This design campaign was aimed at the transcriptional regulator MraZ, a DNA-binding protein found widely in bacteria. Everything described here, structures and outcomes alike, was computed; nothing was measured at the bench.

Target (MraZ): MMSELSGRNTVSLDPKGRLAIPARFRMAFPADQQNDIILTRGFDPCITGYYSDSWQEFQKIFYGNELSREEMDLIEREFVGRKLESTFDKQGRVTLPPHLIKYAHLEGLSEVTVIGIRNRIEIWNPNVYDEIRAEKEQVIQGLRQKLRTS

Starting binder, 65 residues: GSRSSSERRAEALRKKREVIAILEAMPPEERPAAYSRLVGENPELNLLTREEKAQIFIRFPELMF

The starting design was a small helical protein whose second half did most of the work at the interface. On helix 3, Asn46 lay against the target's Ile132 and hydrogen-bonded to its Glu135, while Leu47 rested on Glu135 and Val139. On helix 4, Arg50, Lys53, Ala54 and Phe57 all met the target's Phe43, which sits in an exposed loop. Lys53 also formed a salt bridge with the target's Asp44, and Arg50 lay close to the target's Arg120, a residue of the same charge. Ile58 touched Phe62. The binder's C-terminal tail finished the contact: Pro61 sat on Phe79, Met64 paired backbone to backbone with Arg41, and Phe65 reached Thr40, Trp55, Phe79, Arg82 and Lys83.

The first variant carried Gly40Arg, on helix 2 of the binder. Gly40 had no steady contact with the target, so the change put a long, positively charged side chain where there had been none. This was a much poorer predicted binder, and the starting design was kept. The model gave no placement of Arg40 that could be trusted, so the contacts do not explain the result.

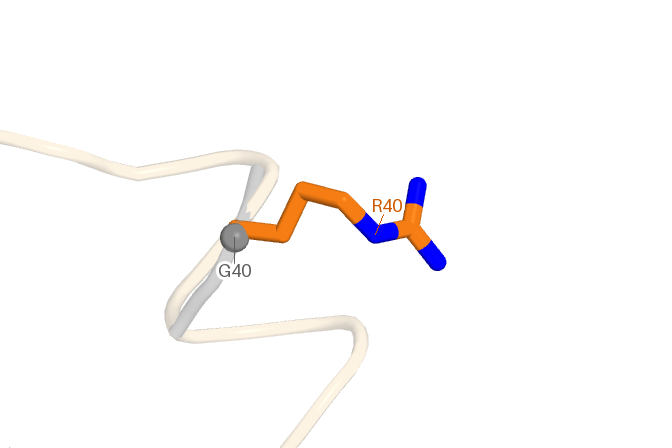
Close-up of Gly40Arg laid onto the earlier design's pose, with the old side chain in gray and the new one in orange; target residues would be blue, but none is close enough to be drawn. The close-ups each come from a single predicted structure, whose polar contacts are dashed; some don't hold up in repeat predictions, and the text doesn't count them.

Next came Pro61Tyr, in the C-terminal tail. Pro61 had rested on the target's Phe79, a small contact between two nonpolar residues. The variant was predicted to weaken binding by a wide margin, so Pro61 stayed. No reliable position for Tyr61 emerged; a likely reason is that the much bulkier ring did not fit the space proline had filled.

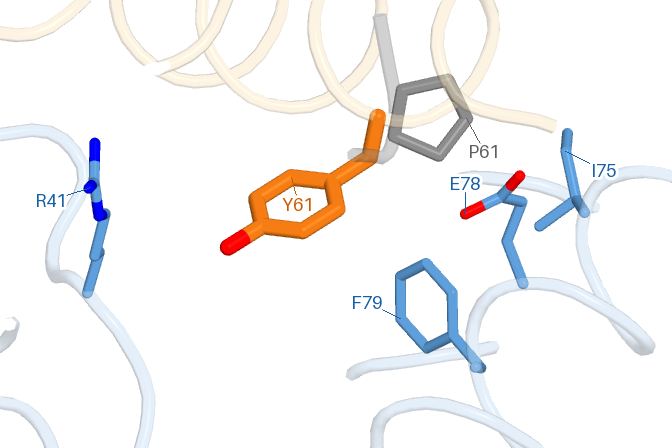
Close-up of Pro61Tyr laid onto the earlier design's pose, near the target's Arg41, Ile75, Glu78 and Phe79.

The following variant was Arg3Lys, in the loose N-terminal stretch of the binder. Arg3 had no lasting contact with the target, and the change kept its positive charge. Even so, it was expected to reduce affinity, and Arg3 was retained. The interface was not predicted clearly enough to show why, and nothing about the old residue's contacts accounts for it.

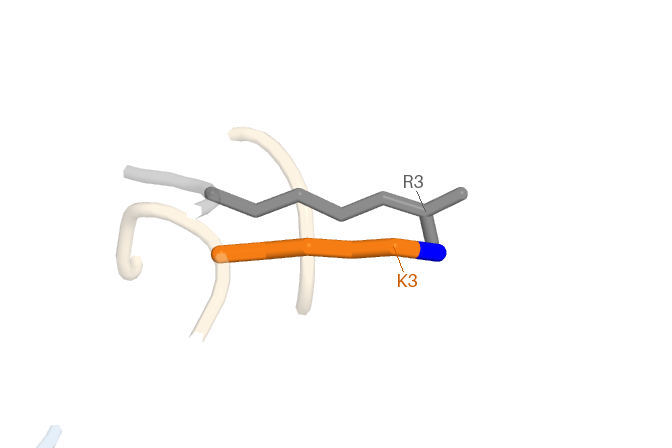
Close-up of Arg3Lys laid onto the earlier design's pose, with no target residue near enough to be drawn.

Two changes were then made together: Ser36Ile on helix 2 and Phe57Leu on helix 4. Ser36 only grazed the target's Arg41 and Tyr103, whereas Phe57 lay against Phe43. The pair was predicted to weaken binding greatly, and both residues went back to what they had been. Neither new side chain could be placed with any certainty. Swapping an aromatic ring for a smaller side chain beside Phe43 may have cost contact, and so may losing a polar group at position 36, but the two effects cannot be separated.

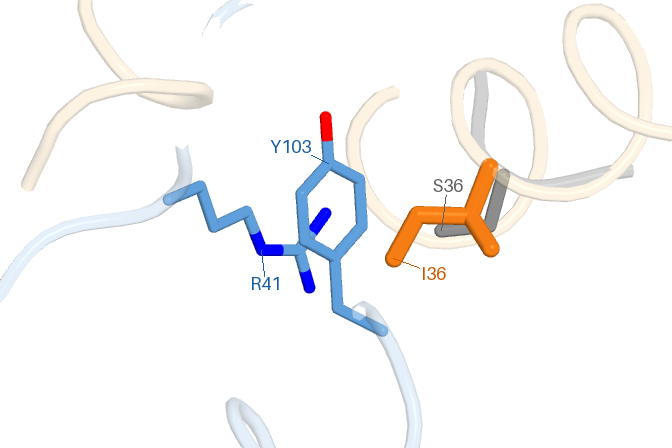
Close-up of Ser36Ile laid onto the earlier design's pose, near the target's Arg41 and Tyr103.

Met64Tyr came next, in the tail. Besides its backbone pairing with Arg41, Met64 nestled its side chain among three aromatic residues of the target, Phe43, Phe58 and Phe79. The variant was a poorer predicted binder, and Met64 was kept. The model offered no dependable new contacts. One plausible reading is that a rigid, partly polar ring suited this greasy spot less well than methionine's slim, flexible chain.

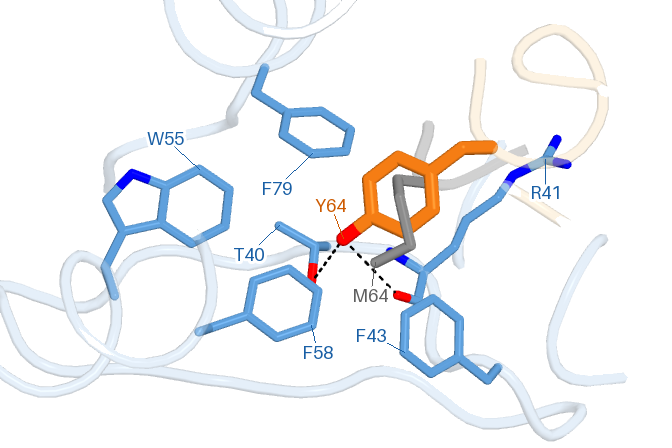
Close-up of Met64Tyr near the target's Thr40, Arg41, Phe43, Trp55, Phe58 and Phe79.

Another pair followed: Leu47Met on helix 3 and Arg50Phe on helix 4. Leu47 had touched Glu135 and Val139; Arg50 had lain on Phe43 while facing the like charge of Arg120. Together the changes were predicted to strengthen binding, and this variant became the best design so far. Met47 kept the contacts leucine had made. Phe50 stayed on Phe43 and Arg120 and added Phe58 and Ile61. Elsewhere, Pro32 now met Arg41, Tyr35 met Phe43, and the side chain of Ser36 hydrogen-bonded to the backbone of Tyr103. The contacts point towards position 50, where a repelling charge gave way to an aromatic ring among nonpolar neighbors, though the two changes were not tested apart.

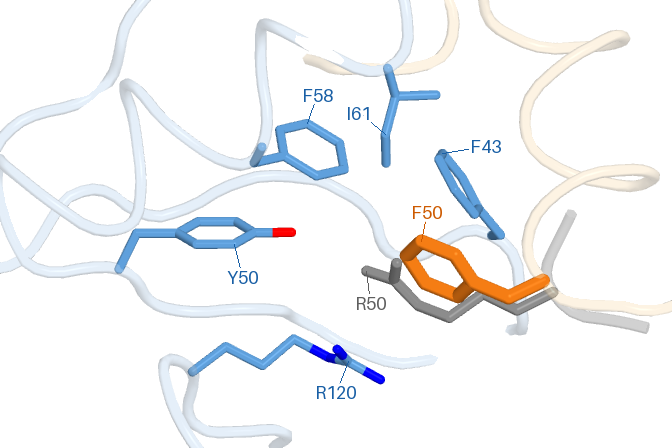
Close-up of Arg50Phe near the target's Phe43, Tyr50, Phe58, Ile61 and Arg120.

Onto that design went a single change, Asn46Tyr, on helix 3. Asn46 had been in contact with the target's Ile132 and Glu135. The variant was expected to enhance affinity and was carried forward as the new best. Tyr46 kept Ile132, gave up Glu135, and reached across to Asp44 and Pro45 in the loop beside Phe43. Ile58 also gained Leu67, while Phe65 lost Trp55. The larger aromatic side chain probably helped by covering more of the target's surface than asparagine could.

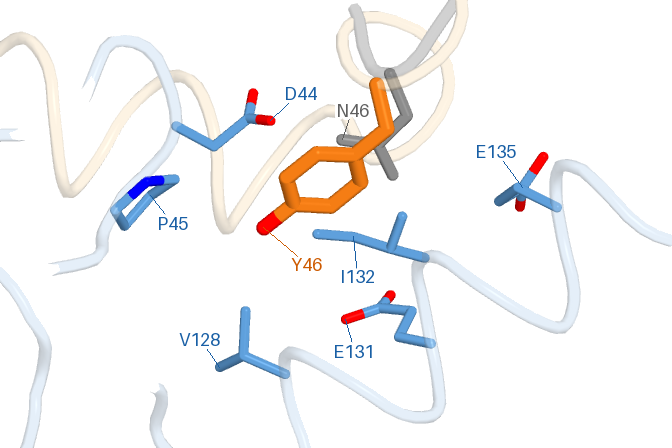
Close-up of Asn46Tyr near the target's Asp44, Pro45, Val128, Glu131, Ile132 and Glu135.

Gly40Arg was then tried again, this time in a binder that already carried Met47, Phe50 and Tyr46. Gly40 still made no steady contact with the target. Here the change was predicted to strengthen binding, and Arg40 was kept in the best design so far. Its side chain now lay against the target's His105 and Val128. An arginine is long enough to bridge a gap that glycine leaves empty, which fits the gain. Why the same change fared so differently in the starting design is not something the contacts reveal.

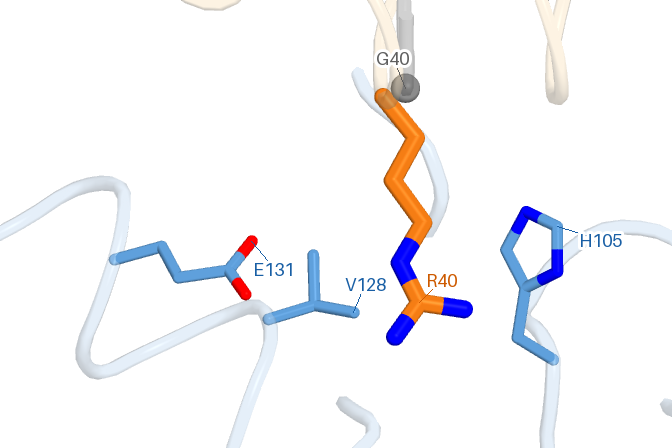
Close-up of Gly40Arg near the target's His105, Val128 and Glu131.

The next variant combined Glu44Pro with Met47Leu, both on helix 3, the second returning position 47 to its original residue. Glu44 brushed against the target's Glu135, and Met47 rested on Val139. The pair made a better predicted binder, and both changes were carried forward. Pro44 made the same light contact with Glu135, while Leu47 touched Glu135, Lys136 and Val139. Phe65 regained Trp55 but lost Glu78, and Arg8 lost Val139. Removing a negative charge close to Glu135 may have helped, as may the broader contact of Leu47; the credit cannot be divided.

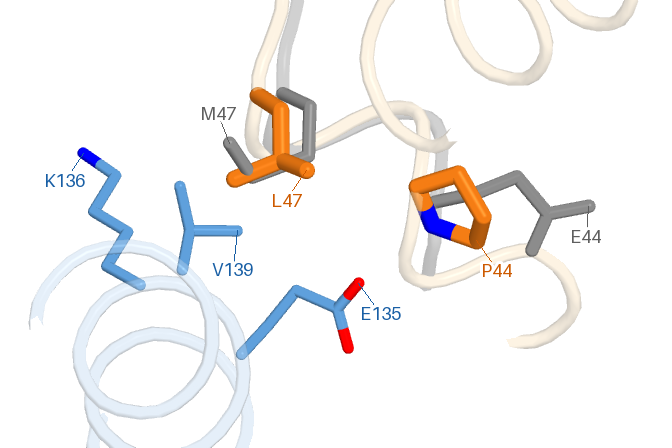
Close-up of Met47Leu and Glu44Pro near the target's Glu135, Lys136 and Val139.

A variant with Tyr35Met on helix 2 and Leu63Gln in the tail came after that. Tyr35 lay on the target's Phe43 and Tyr103, and its side chain hydrogen-bonded to the backbone of Phe43. Leu63 held Arg41 through a hydrogen bond from its own backbone. The double change was predicted to weaken binding severely, so neither was kept. No credible arrangement of the new residues was found. Methionine cannot replace the hydrogen bond made by tyrosine's hydroxyl, which may be part of the reason, but Leu63Gln could have contributed as well.

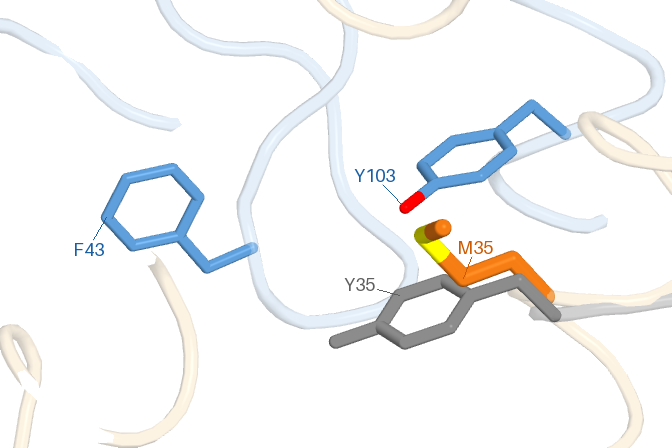
Close-up of Tyr35Met laid onto the earlier design's pose, near the target's Phe43 and Tyr103.

Pro32Trp and Leu63Trp were tested together next. Pro32, on helix 2, sat on Arg41, the same target residue that Leu63 held through its backbone. This was a far poorer predicted binder, and the best design so far stood. Trp32 still covered Arg41, but Trp63 made only a faint contact there and its backbone hydrogen bond was gone. The neighboring one from Glu62 to Arg41 was lost too, along with Phe57's contact with Gly42 and Phe65's with Trp55; Met64 gained Phe79 and Phe65 gained Glu78. Two bulky rings near Arg41 may have pushed the tail out of place, though which mattered more is unknown.

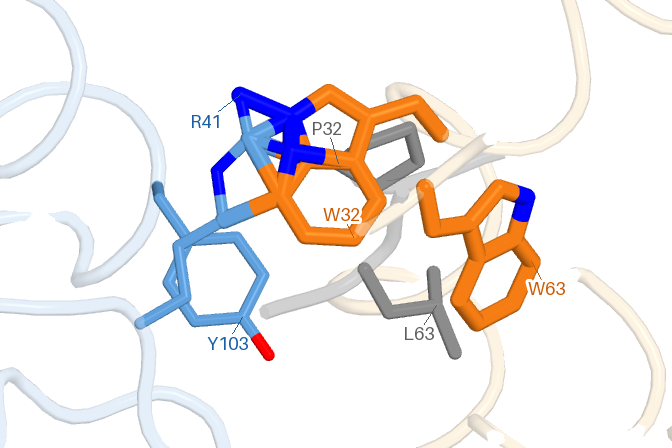
Close-up of Pro32Trp and Leu63Trp near the target's Arg41 and Tyr103.

The next variant paired Lys53Ala on helix 4 with Leu63Val in the tail. Lys53 lay over Phe43 and formed a salt bridge with Asp44; Leu63 had its backbone bond to Arg41. Again the outcome was a large predicted loss of affinity, and both changes were dropped. Ala53 still touched Phe43 but, having no charge, could not keep the salt bridge. Val63 barely met Arg41. Tyr35 also let go of Phe43, and Ser36 lost its bond to the backbone of Tyr103, while Arg8 gained Val139 and Val39 gained Asp44. The missing salt bridge is a reasonable suspect, but not the only one.

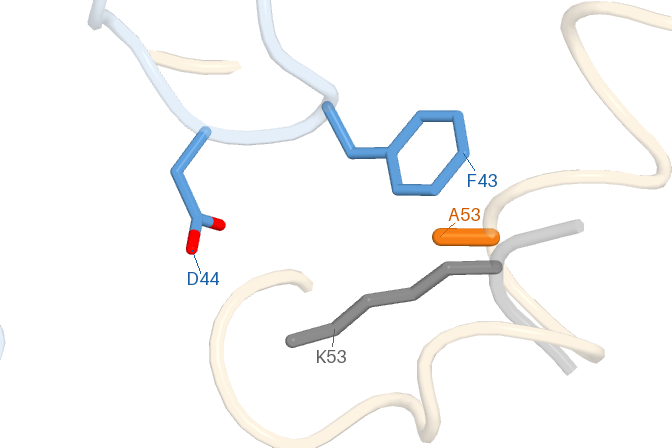
Close-up of Lys53Ala near the target's Phe43 and Asp44.

Phe50Trp and Phe65Leu were made together in the following variant. Phe50 sat among Phe43, Phe58 and Ile61, and Phe65 among Trp55, Phe79 and Leu84. Predicted binding was essentially unchanged, so the existing design was kept. Trp50 made the same contacts as Phe50. Leu65 lost Trp55 but held Phe79 and Leu84, and its backbone hydrogen-bonded to His99. All the side chains involved are large and nonpolar, which may be why little shifted, although a small gain at one position could have hidden a small loss at the other.

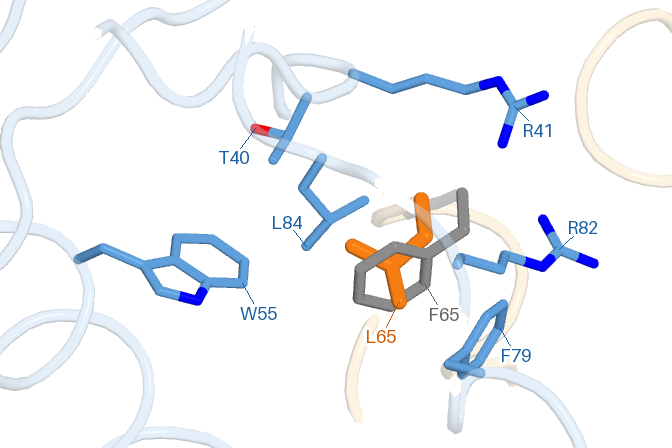
Close-up of Phe65Leu near the target's Thr40, Arg41, Trp55, Phe79, Arg82 and Leu84.

Pro43Leu, a single change at helix 3, was next. Pro43 rested on the target's Glu135. The variant was predicted to bind much more weakly, and Pro43 remained. Leu43 made no steady contact with the target. The disturbance spread further: Arg8 lost its hydrogen bond to Gln138, and Tyr35 lost Phe43, while Tyr46 picked up Glu135, Pro61 picked up Leu74 and Phe65 picked up Glu78. The lost contacts fit the result, but they do not show why leucine in particular caused them.

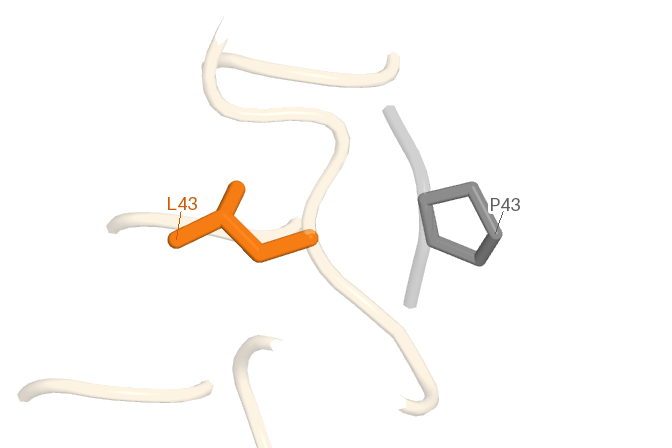
Close-up of Pro43Leu, with the old binder laid onto the new pose and no target residue near enough to be drawn.

Position 46 then came up again, with Tyr46Pro. Tyr46 was lying on Asp44 and Ile132. The change was expected to reduce affinity, and tyrosine was retained. Pro46 still touched Ile132 but no longer reached Asp44, as might be expected of a smaller side chain without an aromatic ring.

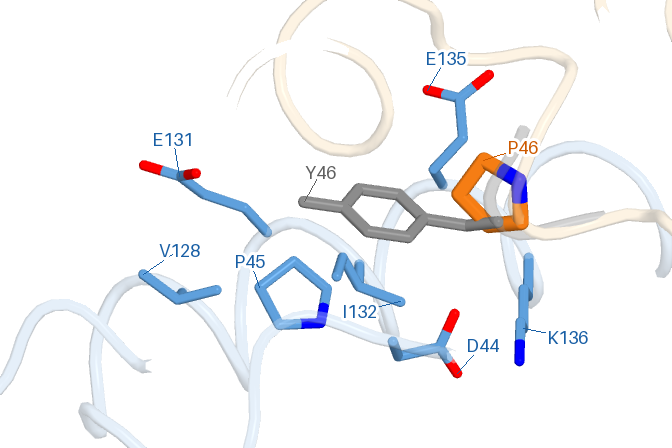
Close-up of Tyr46Pro near the target's Asp44, Pro45, Val128, Glu131, Ile132, Glu135 and Lys136.

The last variant joined Pro44Gly on helix 3 with Ile58Glu on helix 4. Pro44 only skimmed Glu135, while Ile58 lay on Phe62. The pair was predicted to weaken binding drastically, and neither change was adopted. Neither new residue could be placed reliably. Putting a negative charge against nonpolar Phe62 is a likely cause, but the part played by Pro44Gly was not tested separately.

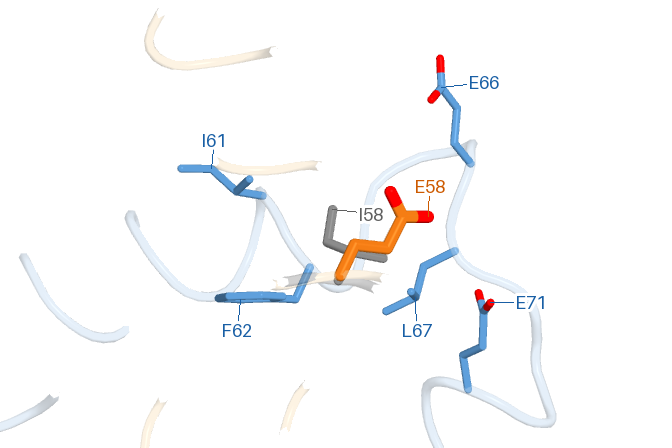
Close-up of Ile58Glu laid onto the earlier design's pose, near the target's Ile61, Phe62, Glu66, Leu67 and Glu71.

The overall best was therefore the design with Gly40Arg, Glu44Pro, Asn46Tyr and Arg50Phe, with leucine back at position 47. It was a far better predicted binder than the starting design, and its interface was modelled with confidence. In it, Arg40 also formed a salt bridge with the target's Glu131, and Arg8 formed another with Glu135.

Final binder: GSRSSSERRAEALRKKREVIAILEAMPPEERPAAYSRLVRENPPLYLLTFEEKAQIFIRFPELMF

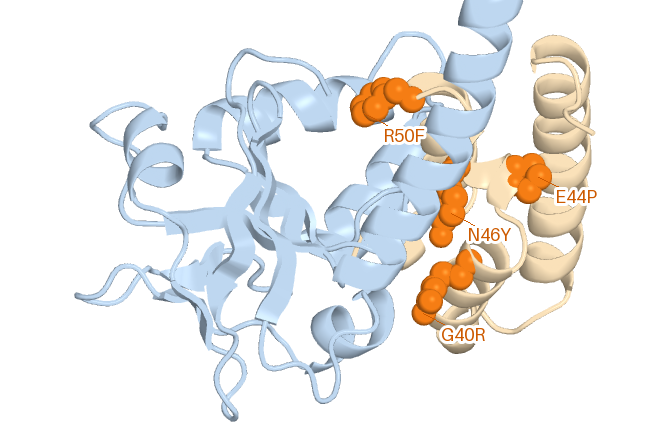
The whole final complex, with the target in pale blue, the binder in pale orange and the side chains that differ from the start as orange spheres.

What this target wants, as far as the predictions go, is a nonpolar, largely aromatic surface around its Phe43, framed by a few well-placed charges. Position 50 favors a large aromatic: phenylalanine came in with a gain, and tryptophan looked equivalent, though both were tested alongside other changes. Position 46 favors tyrosine, which did better than either asparagine or proline by reaching both Ile132 and the loop at Asp44. Position 47 accepts leucine or methionine against Val139. At position 58 a nonpolar residue facing Phe62 looks safer than an acid, although that evidence comes from a pair.

Charge is best placed opposite its partner. Lys53 facing Asp44 seems worth keeping, and Arg40 suits the patch near Glu131 and His105, but only in the improved binder; in the starting design the same arginine was predicted to do harm. An arginine facing Arg120, or an acid beside Glu135, is better avoided.

The tail tolerates little. Pro61 and Met64 each did worse as tyrosine, and every replacement of Leu63 came with a large predicted loss, always in company with another change. Position 65 seems more forgiving, since leucine there, paired with Trp50, left the prediction level. Pro43 is best left alone, and Tyr35, with its hydrogen bond to the backbone of Phe43, probably is too. Finally, Arg3 is a caution: a residue that touches nothing can still matter to the prediction, for reasons the contacts do not show.